# Design review: a minibinder for a DNA repair methyltransferase

The starting design was a 64-residue minibinder that laid two helices and a loop against its target, the methylated-DNA--[protein]-cysteine S-methyltransferase of Candidatus Vondammii sp. HM_W22. Every structure and effect reported here came from computer prediction, not from measurement.

Target sequence: MSYQAVIHSPIGPLGIITDGDKLYSIDFLPAGTKLQSATDAGTAQVTEELRNYFKHADWHFSLSLRPKGTAFQLSVWQQLRQIPIGEVRSYGQIAKALGTGPRAVGNACRNNPLPIVVPCHRVVAATGPGGYDGQTGGRNMEIKGWLLAHEGVNL

Starting design: MSEEEEEEKLFEKLKKDYLFYVKQFGKSDENLEIFLEISAEIYLPGNNPKVVKRALERLKEKFR

Predicted complex (target, then binder):
Amino acid sequence: MSYQAVIHSPIGPLGIITDGDKLYSIDFLPAGTKLQSATDAGTAQVTEELRNYFKHADWHFSLSLRPKGTAFQLSVWQQLRQIPIGEVRSYGQIAKALGTGPRAVGNACRNNPLPIVVPCHRVVAATGPGGYDGQTGGRNMEIKGWLLAHEGVNL
Amino acid sequence: MSEEEEEEKLFEKLKKDYLFYVKQFGKSDENLEIFLEISAEIYLPGNNPKVVKRALERLKEKFR
């Protein structure tokens, strides 16, 4: 698995994989990861739209997506795509819409291959923004807080 | 919005974003320069370059 681009951002290096003109994954990468310029037009569009998102919190992505997952994961990620910038939903709200439990929704959100673009950061615990607590999630929770604040959500 | 108001709004955002960046990656002269380059790439297109350059220089002055 080889990135077609690695860009720096206010939240760190982002690794981009495309499949043709479709966005396949975005990975949060460690400090010191070497930059890599986009080598094709589809990847260049993804990097440009991400930079526009970082400049304009209300940026609407115009990207074709190809995330891989189970049918259940895909259904959760489709629900996430419905959440507008500046709004949040609880895990329970998503779970109710899909006829499942909030823990299963949380697991699907954790496995989202397209963070930022598929907005898992807009799903929160009913009692505040810090309800998501994955075991390696110190940095991921900080990133979630940054994304929400960037979008004008103060929880 | 006047140029002074745009500069102040951008400087305050850059300051908050830099402090987040440092929390994740550590404070160093190298990381400050990387962050300044990131911010130039994001903000120079479509904005007044004098305003952006002044905000970036203020950030550099504050944290170097």

On binder helix 1, D17 lay against target W146 and hydrogen-bonded to it, while F20 nestled among target I11, E142, I143 and W146. Binder K23 formed a salt bridge with target E142, and binder F25 covered target I11, G12, P13, A31 and R139.

On helix 2, I38 rested on target H8 and S9, E41 paired with target R51, and I42 met target P10, F54 and K55. That same lysine touched binder Y43 and made a backbone hydrogen bond with P45 in the binder's following loop.

Each mutant was built on and compared with the reference, meaning the best design so far, initially the starting design.

## Helix 1 and the patch around target K55

With the reference as the baseline, K to Q at position 13 plus F to M at position 25 sharply lowered predicted affinity. Binder K13 had only grazed target F54, W146 and H150, whereas F25 had covered the surface around target P13. The mutant could not be placed reliably, so its contacts offered no explanation, and neither swap could be blamed alone.

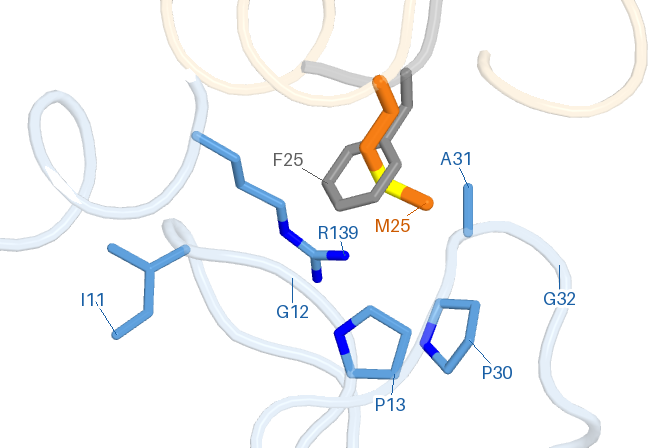
F to M at position 25 near target I11, P13 and A31, with the old side chain gray, the new one orange and target residues blue. Each close-up shows one of several predicted models, with close polar atoms joined by dashes; the text goes by what most predictions agree on, which may be fewer bonds.

Once E to L at position 41 and P to I at position 45 were made, the modelled interaction was severely undermined. Leucine could not keep the salt bridge from binder E41 to target R51, and isoleucine lacked the ring that may have shaped the loop beside target K55. No dependable binding arrangement emerged.

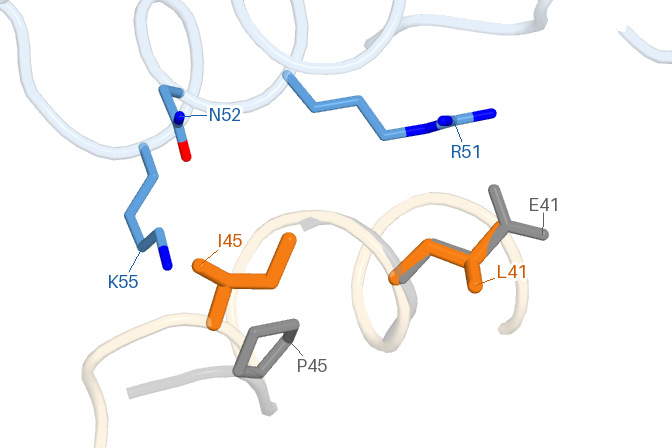
E to L at position 41 and P to I at position 45, overlaid on the reference pose near target R51 and K55.

Relative to the reference, F to Y at position 35 with Y to M at position 43 was predicted to bind far worse. On helix 2, F35 had brushed target P10 and Y43 had leaned on target K55. The added hydroxyl or the lost ring could have mattered, but the mutant's placement was too uncertain to tell.

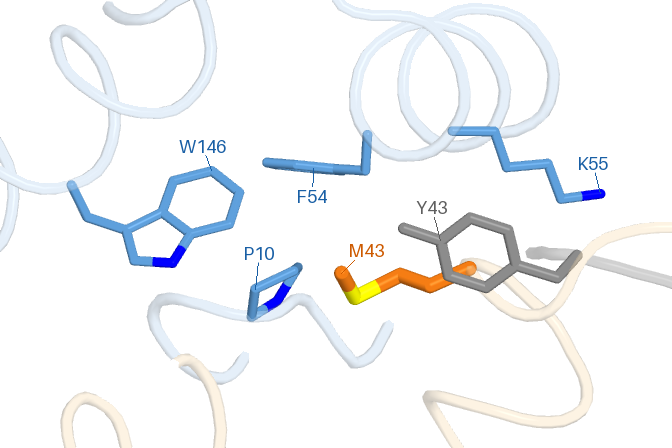
Y to M at position 43, with target P10, F54, K55 and W146.

Swapping F to I at position 20 left a much weaker binder in the prediction. The phenyl ring had filled the space among target I11, E142, I143 and W146, and no convincing complex formed without it. Hydrophobicity alone was apparently insufficient, perhaps because a shorter, branched side chain could not match the ring's reach and flat face.

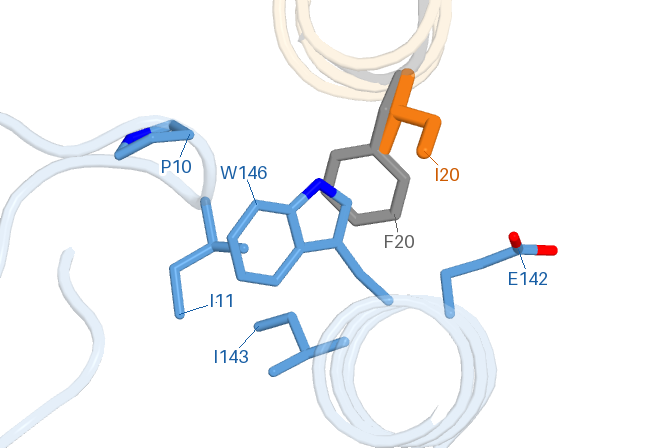
F to I at position 20, overlaid on the reference pose among target I11, E142, I143 and W146.

Against the reference, F to H at position 20 plus N to W at position 47 lowered computed affinity. Histidine put a smaller, more polar ring where F20 had met target I11 and W146, while the binder's loop residue N47 had scarcely reached target K55. The loss was milder than with isoleucine, but the second swap and an unresolved pose prevented crediting the retained ring.

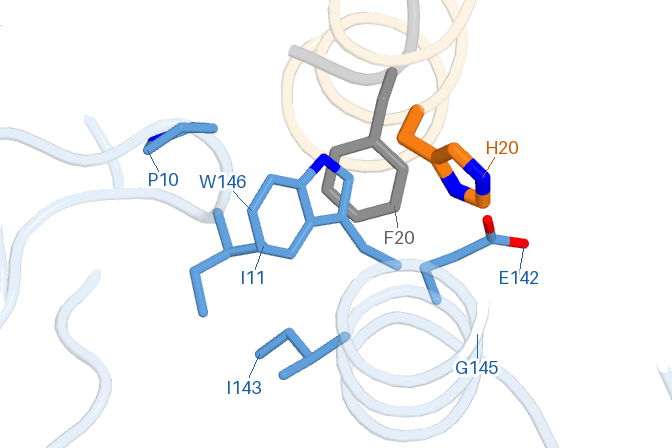
F to H at position 20, with target I11, E142, I143 and W146.

With K to Q at position 23 and F to Y at position 35 in place, the predicted interaction was weakened. Neutral glutamine could not reproduce the salt bridge from binder K23 to target E142, and the mutant found no clear seat. Tyrosine at position 35 had now appeared in two poorer mutants, though never alone, so the lost charge was only one possible cause.

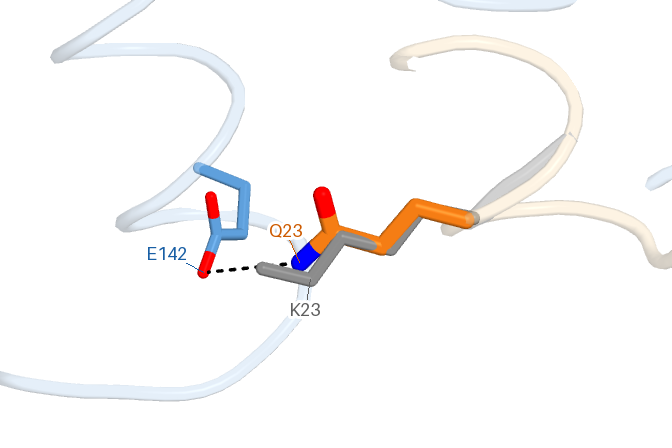
K to Q at position 23 beside target E142.

Compared with the reference, P to L at position 45 was expected to bind far worse. Binder P45 had made the backbone hydrogen bond to target K55, and the mutant had no trustworthy pose. Since leucine could in principle make that bond too, proline's contribution was plausibly to hold the loop in shape.

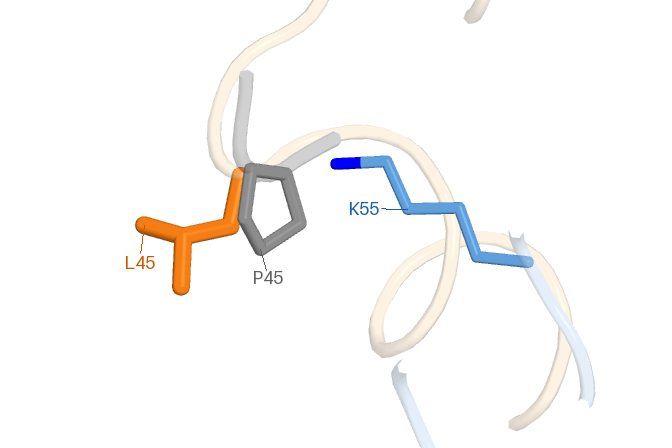
P to L at position 45 beside target K55.

## The end of helix 1, near target I11 and I143

Swapping E to L at position 6 and Q to R at position 24 produced a stronger predicted binder, which became the reference. Position 6 had no lasting target contact in either form. Binder Q24 had merely skimmed target R139 and E142, but arginine hydrogen-bonded to the target's I11 backbone, formed a salt bridge with its E142 and lay against its R139 and I143.

These gains seemingly outweighed the nearby positive charge of target R139 and the loss of contacts from binder F20 to target I143 and binder F25 to target R139. Position 24 was the likelier contributor, although the swaps were not separated.

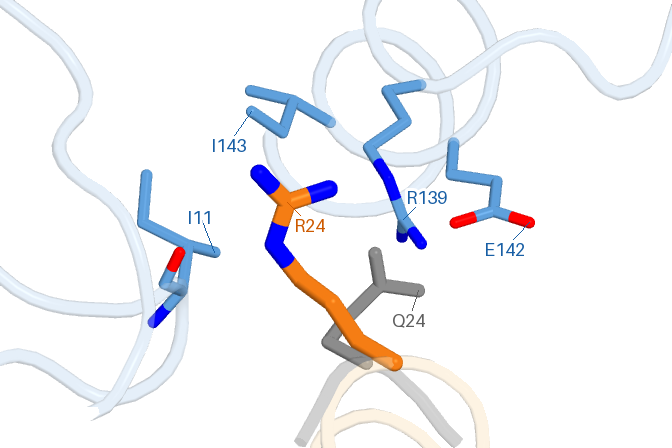
Q to R at position 24, with target I11, R139, E142 and I143.

From that baseline, F to M at position 25 plus I to K at position 34 raised predicted affinity, and both swaps were carried forward. Methionine kept contact with target G12, P13 and A31 but gave up target I11. Position 34, on helix 2, let go of target H8, while binder Y21 settled onto target P10, which suggested a modest resettling. The same methionine had been in the first mutant, so that loss probably reflected its partner swap or the different background.

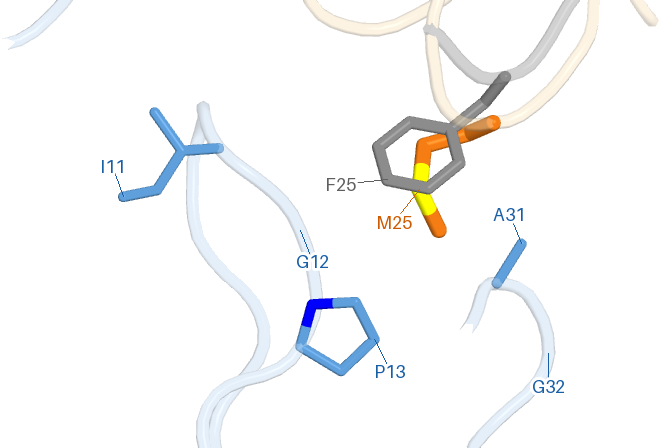
F to M at position 25, with target G12, P13 and A31.

Once R to N at position 24 was made, the computed interaction was undermined. In the current reference, arginine still bonded to the target's I11 backbone and lay against its I143. Asparagine made only glancing contact with target A31, R139 and E142, and was probably too short for the site.

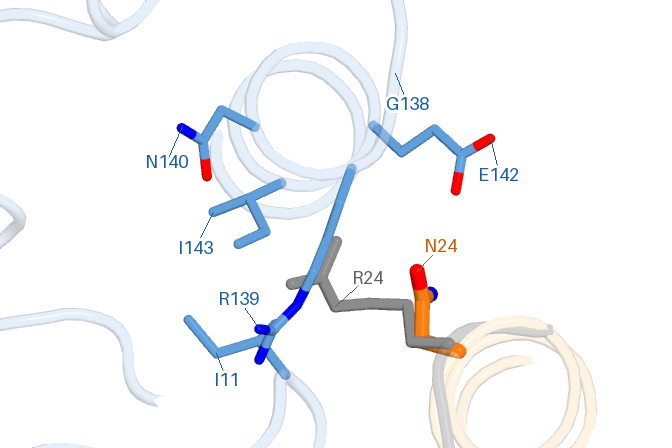
R to N at position 24, with target I11, R139, E142 and I143.

## The surfaces around target W146 and P10

Relative to the reference, D to L at position 17 was predicted to bind far worse. Binder D17 had both touched and hydrogen-bonded to target W146. Leucine offered a similar shape without a side-chain acceptor, and no reliable complex emerged, which pointed to the polar bond as important.

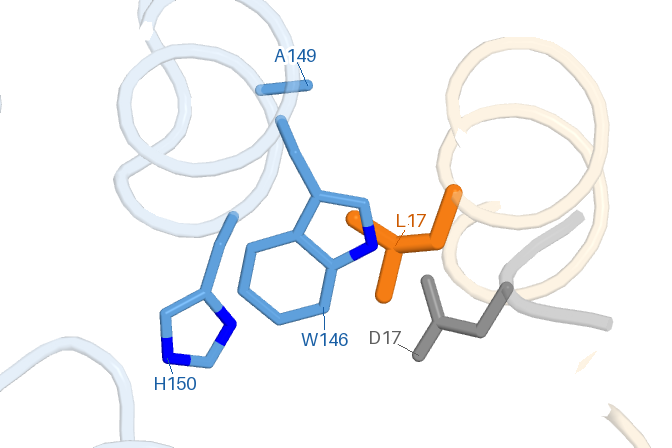
D to L at position 17, with target W146, A149 and H150.

With D swapped to F at position 17, the binder ended up much weaker in the prediction. An aromatic ring might have stacked on target W146, yet the mutant could not be positioned with confidence. Extra hydrophobic surface again seemed a poor substitute for aspartate's hydrogen bond.

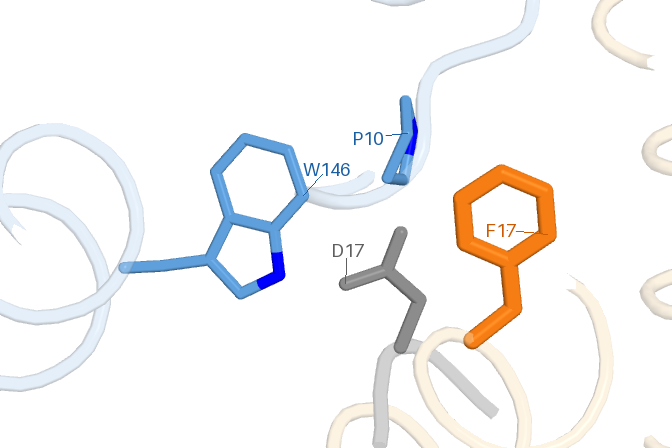
D to F at position 17, with target P10 and W146.

Taking the reference as the baseline, I to V at position 38 plus I to Q at position 42 greatly lowered modelled affinity. Valine trimmed the side chain resting on target H8 and S9, and glutamine brought a polar amide to the nonpolar surface of target P10 and F54. Either could have loosened helix 2, and the binding arrangement was left undefined.

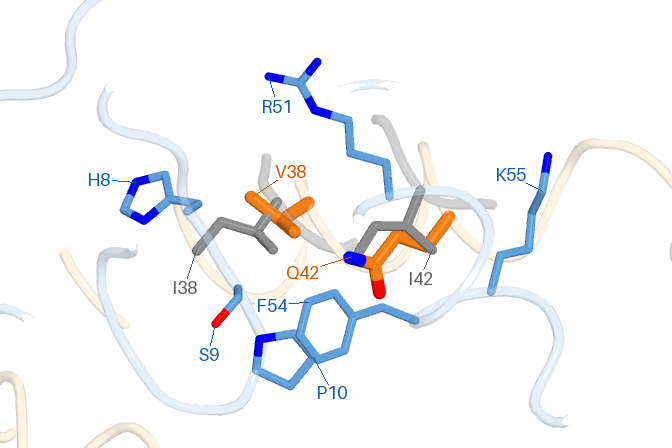
I to V at position 38 and I to Q at position 42, with target H8, S9, P10 and F54.

After K to S at position 13 and D to Y at position 17, the predicted interaction was severely weakened. Binder K13 had by now acquired a hydrogen bond to target H150, which serine lost. Tyrosine lay against target P10 and W146 without aspartate's hydrogen bond, and the binder shifted.

In the new pose, binder F35 met target H8 and P10, and binder S39 hydrogen-bonded to target H8. However, binder Y21 left target P10, and binder R24 left target I11 and I143. The gains on helix 2 apparently could not repay the losses on helix 1.

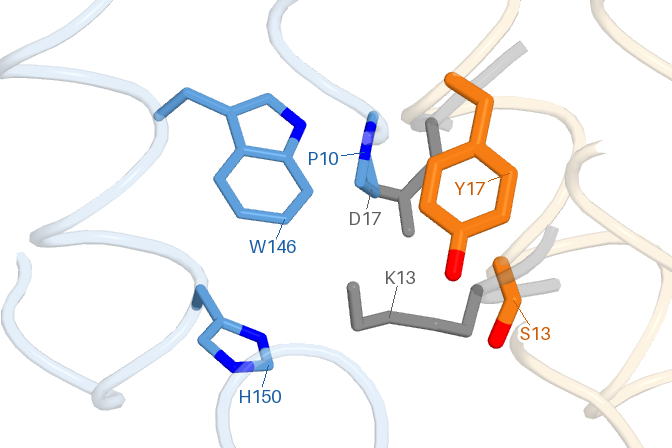
K to S at position 13 and D to Y at position 17, with target P10, W146 and H150.

Next to the reference, Y to S at position 21 with E to P at position 41 was expected to bind far worse. Serine removed the ring resting on target P10, while proline removed the charge paired with target R51 and may have distorted helix 2. No credible pose remained, and the effects could not be separated.

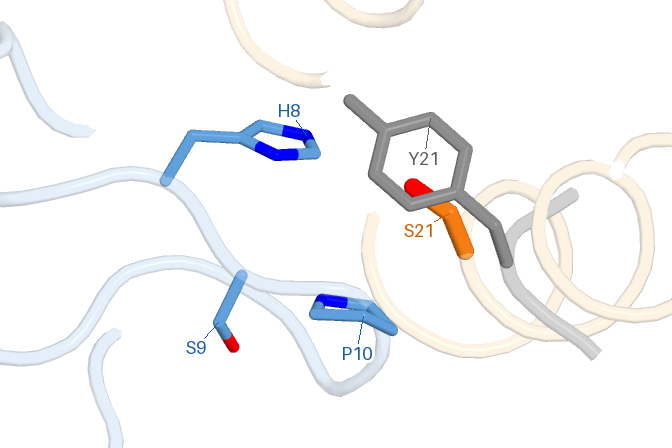
Y to S at position 21, with target H8, S9 and P10.

Swapping K to R at position 13 and D to Y at position 17 gave a far weaker predicted binder. The original residues had hydrogen-bonded to target H150 and W146 respectively, and the mutant's contacts could not be established. Although position 13 stayed positive, the result matched every other replacement of binder D17.

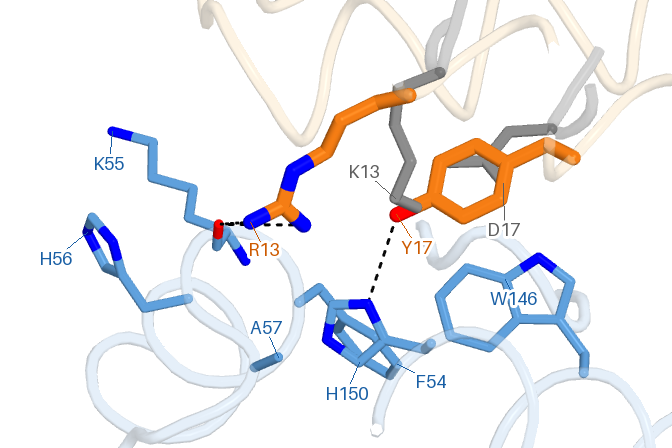
K to R at position 13 and D to Y at position 17, with target F54, W146 and H150.

Against the same baseline, K to Y at position 13 plus I to L at position 42 steeply lowered computed affinity. Tyrosine replaced the flexible amine-bearing chain that reached target H150, and leucine moved a branch point against target P10, F54 and K55. With no settled pose, it remained unclear whether leucine alone would have been tolerated.

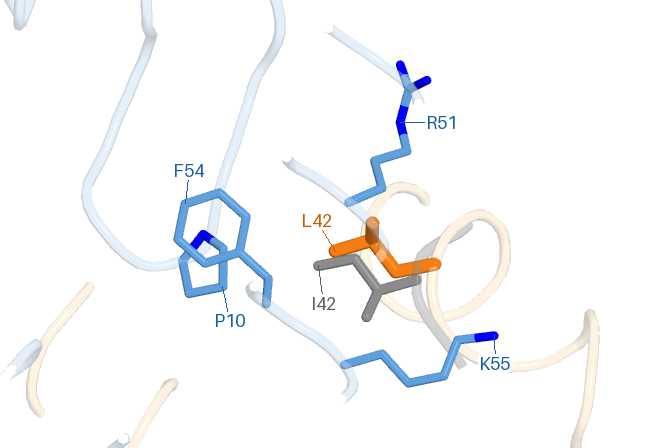
I to L at position 42, overlaid on the reference pose near target P10, F54 and K55.

## The helix face around target I143

Once R to M at position 24 was made, the modelled interaction was strengthened, and this mutant became the reference. Methionine gave up the hydrogen bond to the target's I11 backbone but lay against its R139 and I143. Taken with glutamine and asparagine, this suggested that the site rewarded a long side chain with nonpolar surface. Removing a positive charge near target R139 may also have helped.

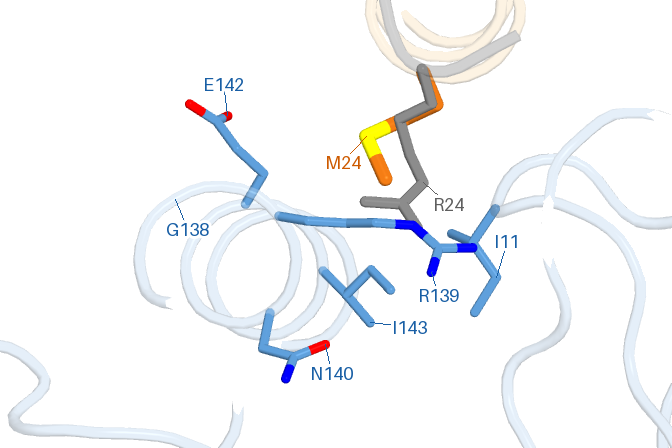
R to M at position 24, with target I11, R139 and I143.

Relative to that reference, F to E at position 20 was predicted to bind far worse. Glutamate put a negative charge where the ring had met target I11, I143 and W146, next to the already acidic target E142. Charge burial and repulsion were plausible reasons that no well-defined complex appeared.

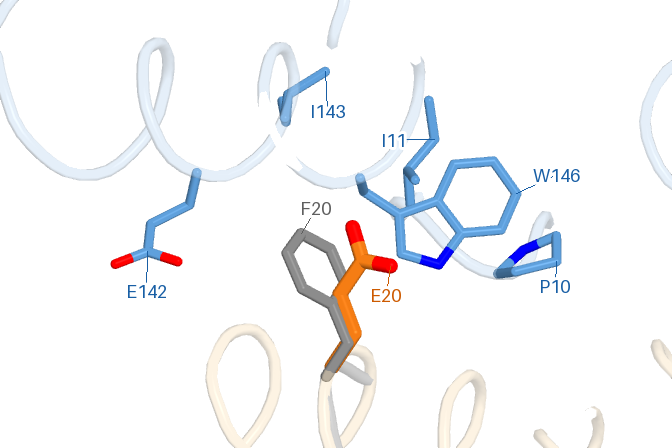
F to E at position 20, overlaid on the reference pose among target I11, E142, I143 and W146.

## The whole interface

The best design carried E to L at position 6, Q to M at position 24 (by way of R), F to M at position 25 and I to K at position 34. It was predicted to bind far better than the starting design, with a confidently modelled interface.

Final design: MSEEELEEKLFEKLKKDYLFYVKMMGKSDENLEKFLEISAEIYLPGNNPKVVKRALERLKEKFR

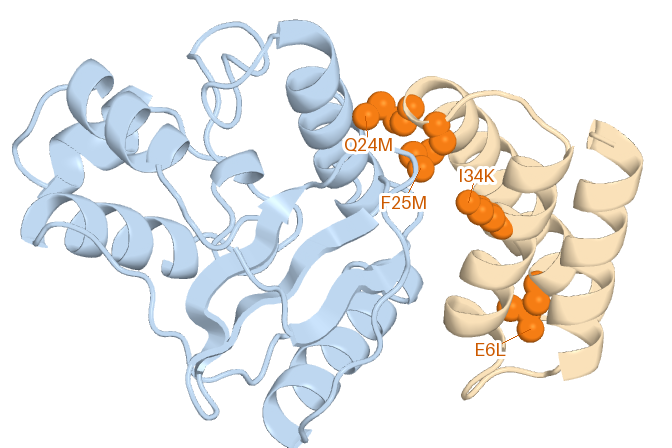
The final complex, with the target pale blue, the binder pale orange and side chains that differ from the start as orange spheres.

On helix 1, the predictions favored a small hydrogen-bond acceptor, D17, facing target W146, and a nonpolar aromatic ring, F20, among target I11, I143 and W146. They also favored a long, uncharged side chain, M24, against target R139 and I143, and proline at position 45 in the loop by target K55. Single swaps supported each of these choices.

Paired swaps gave less certain support for binder K13 by target H150, Y21 on target P10, a flexible M25 over target P13 and A31, and the nonpolar surfaces of binder I38, I42 and Y43. The same held for the salt bridges from binder K23 and E41 to target E142 and R51. The predictions disfavored hydrophobic or aromatic residues at position 17, a branched aliphatic or acidic residue at 20, a short polar residue at 24 and loss of the loop proline.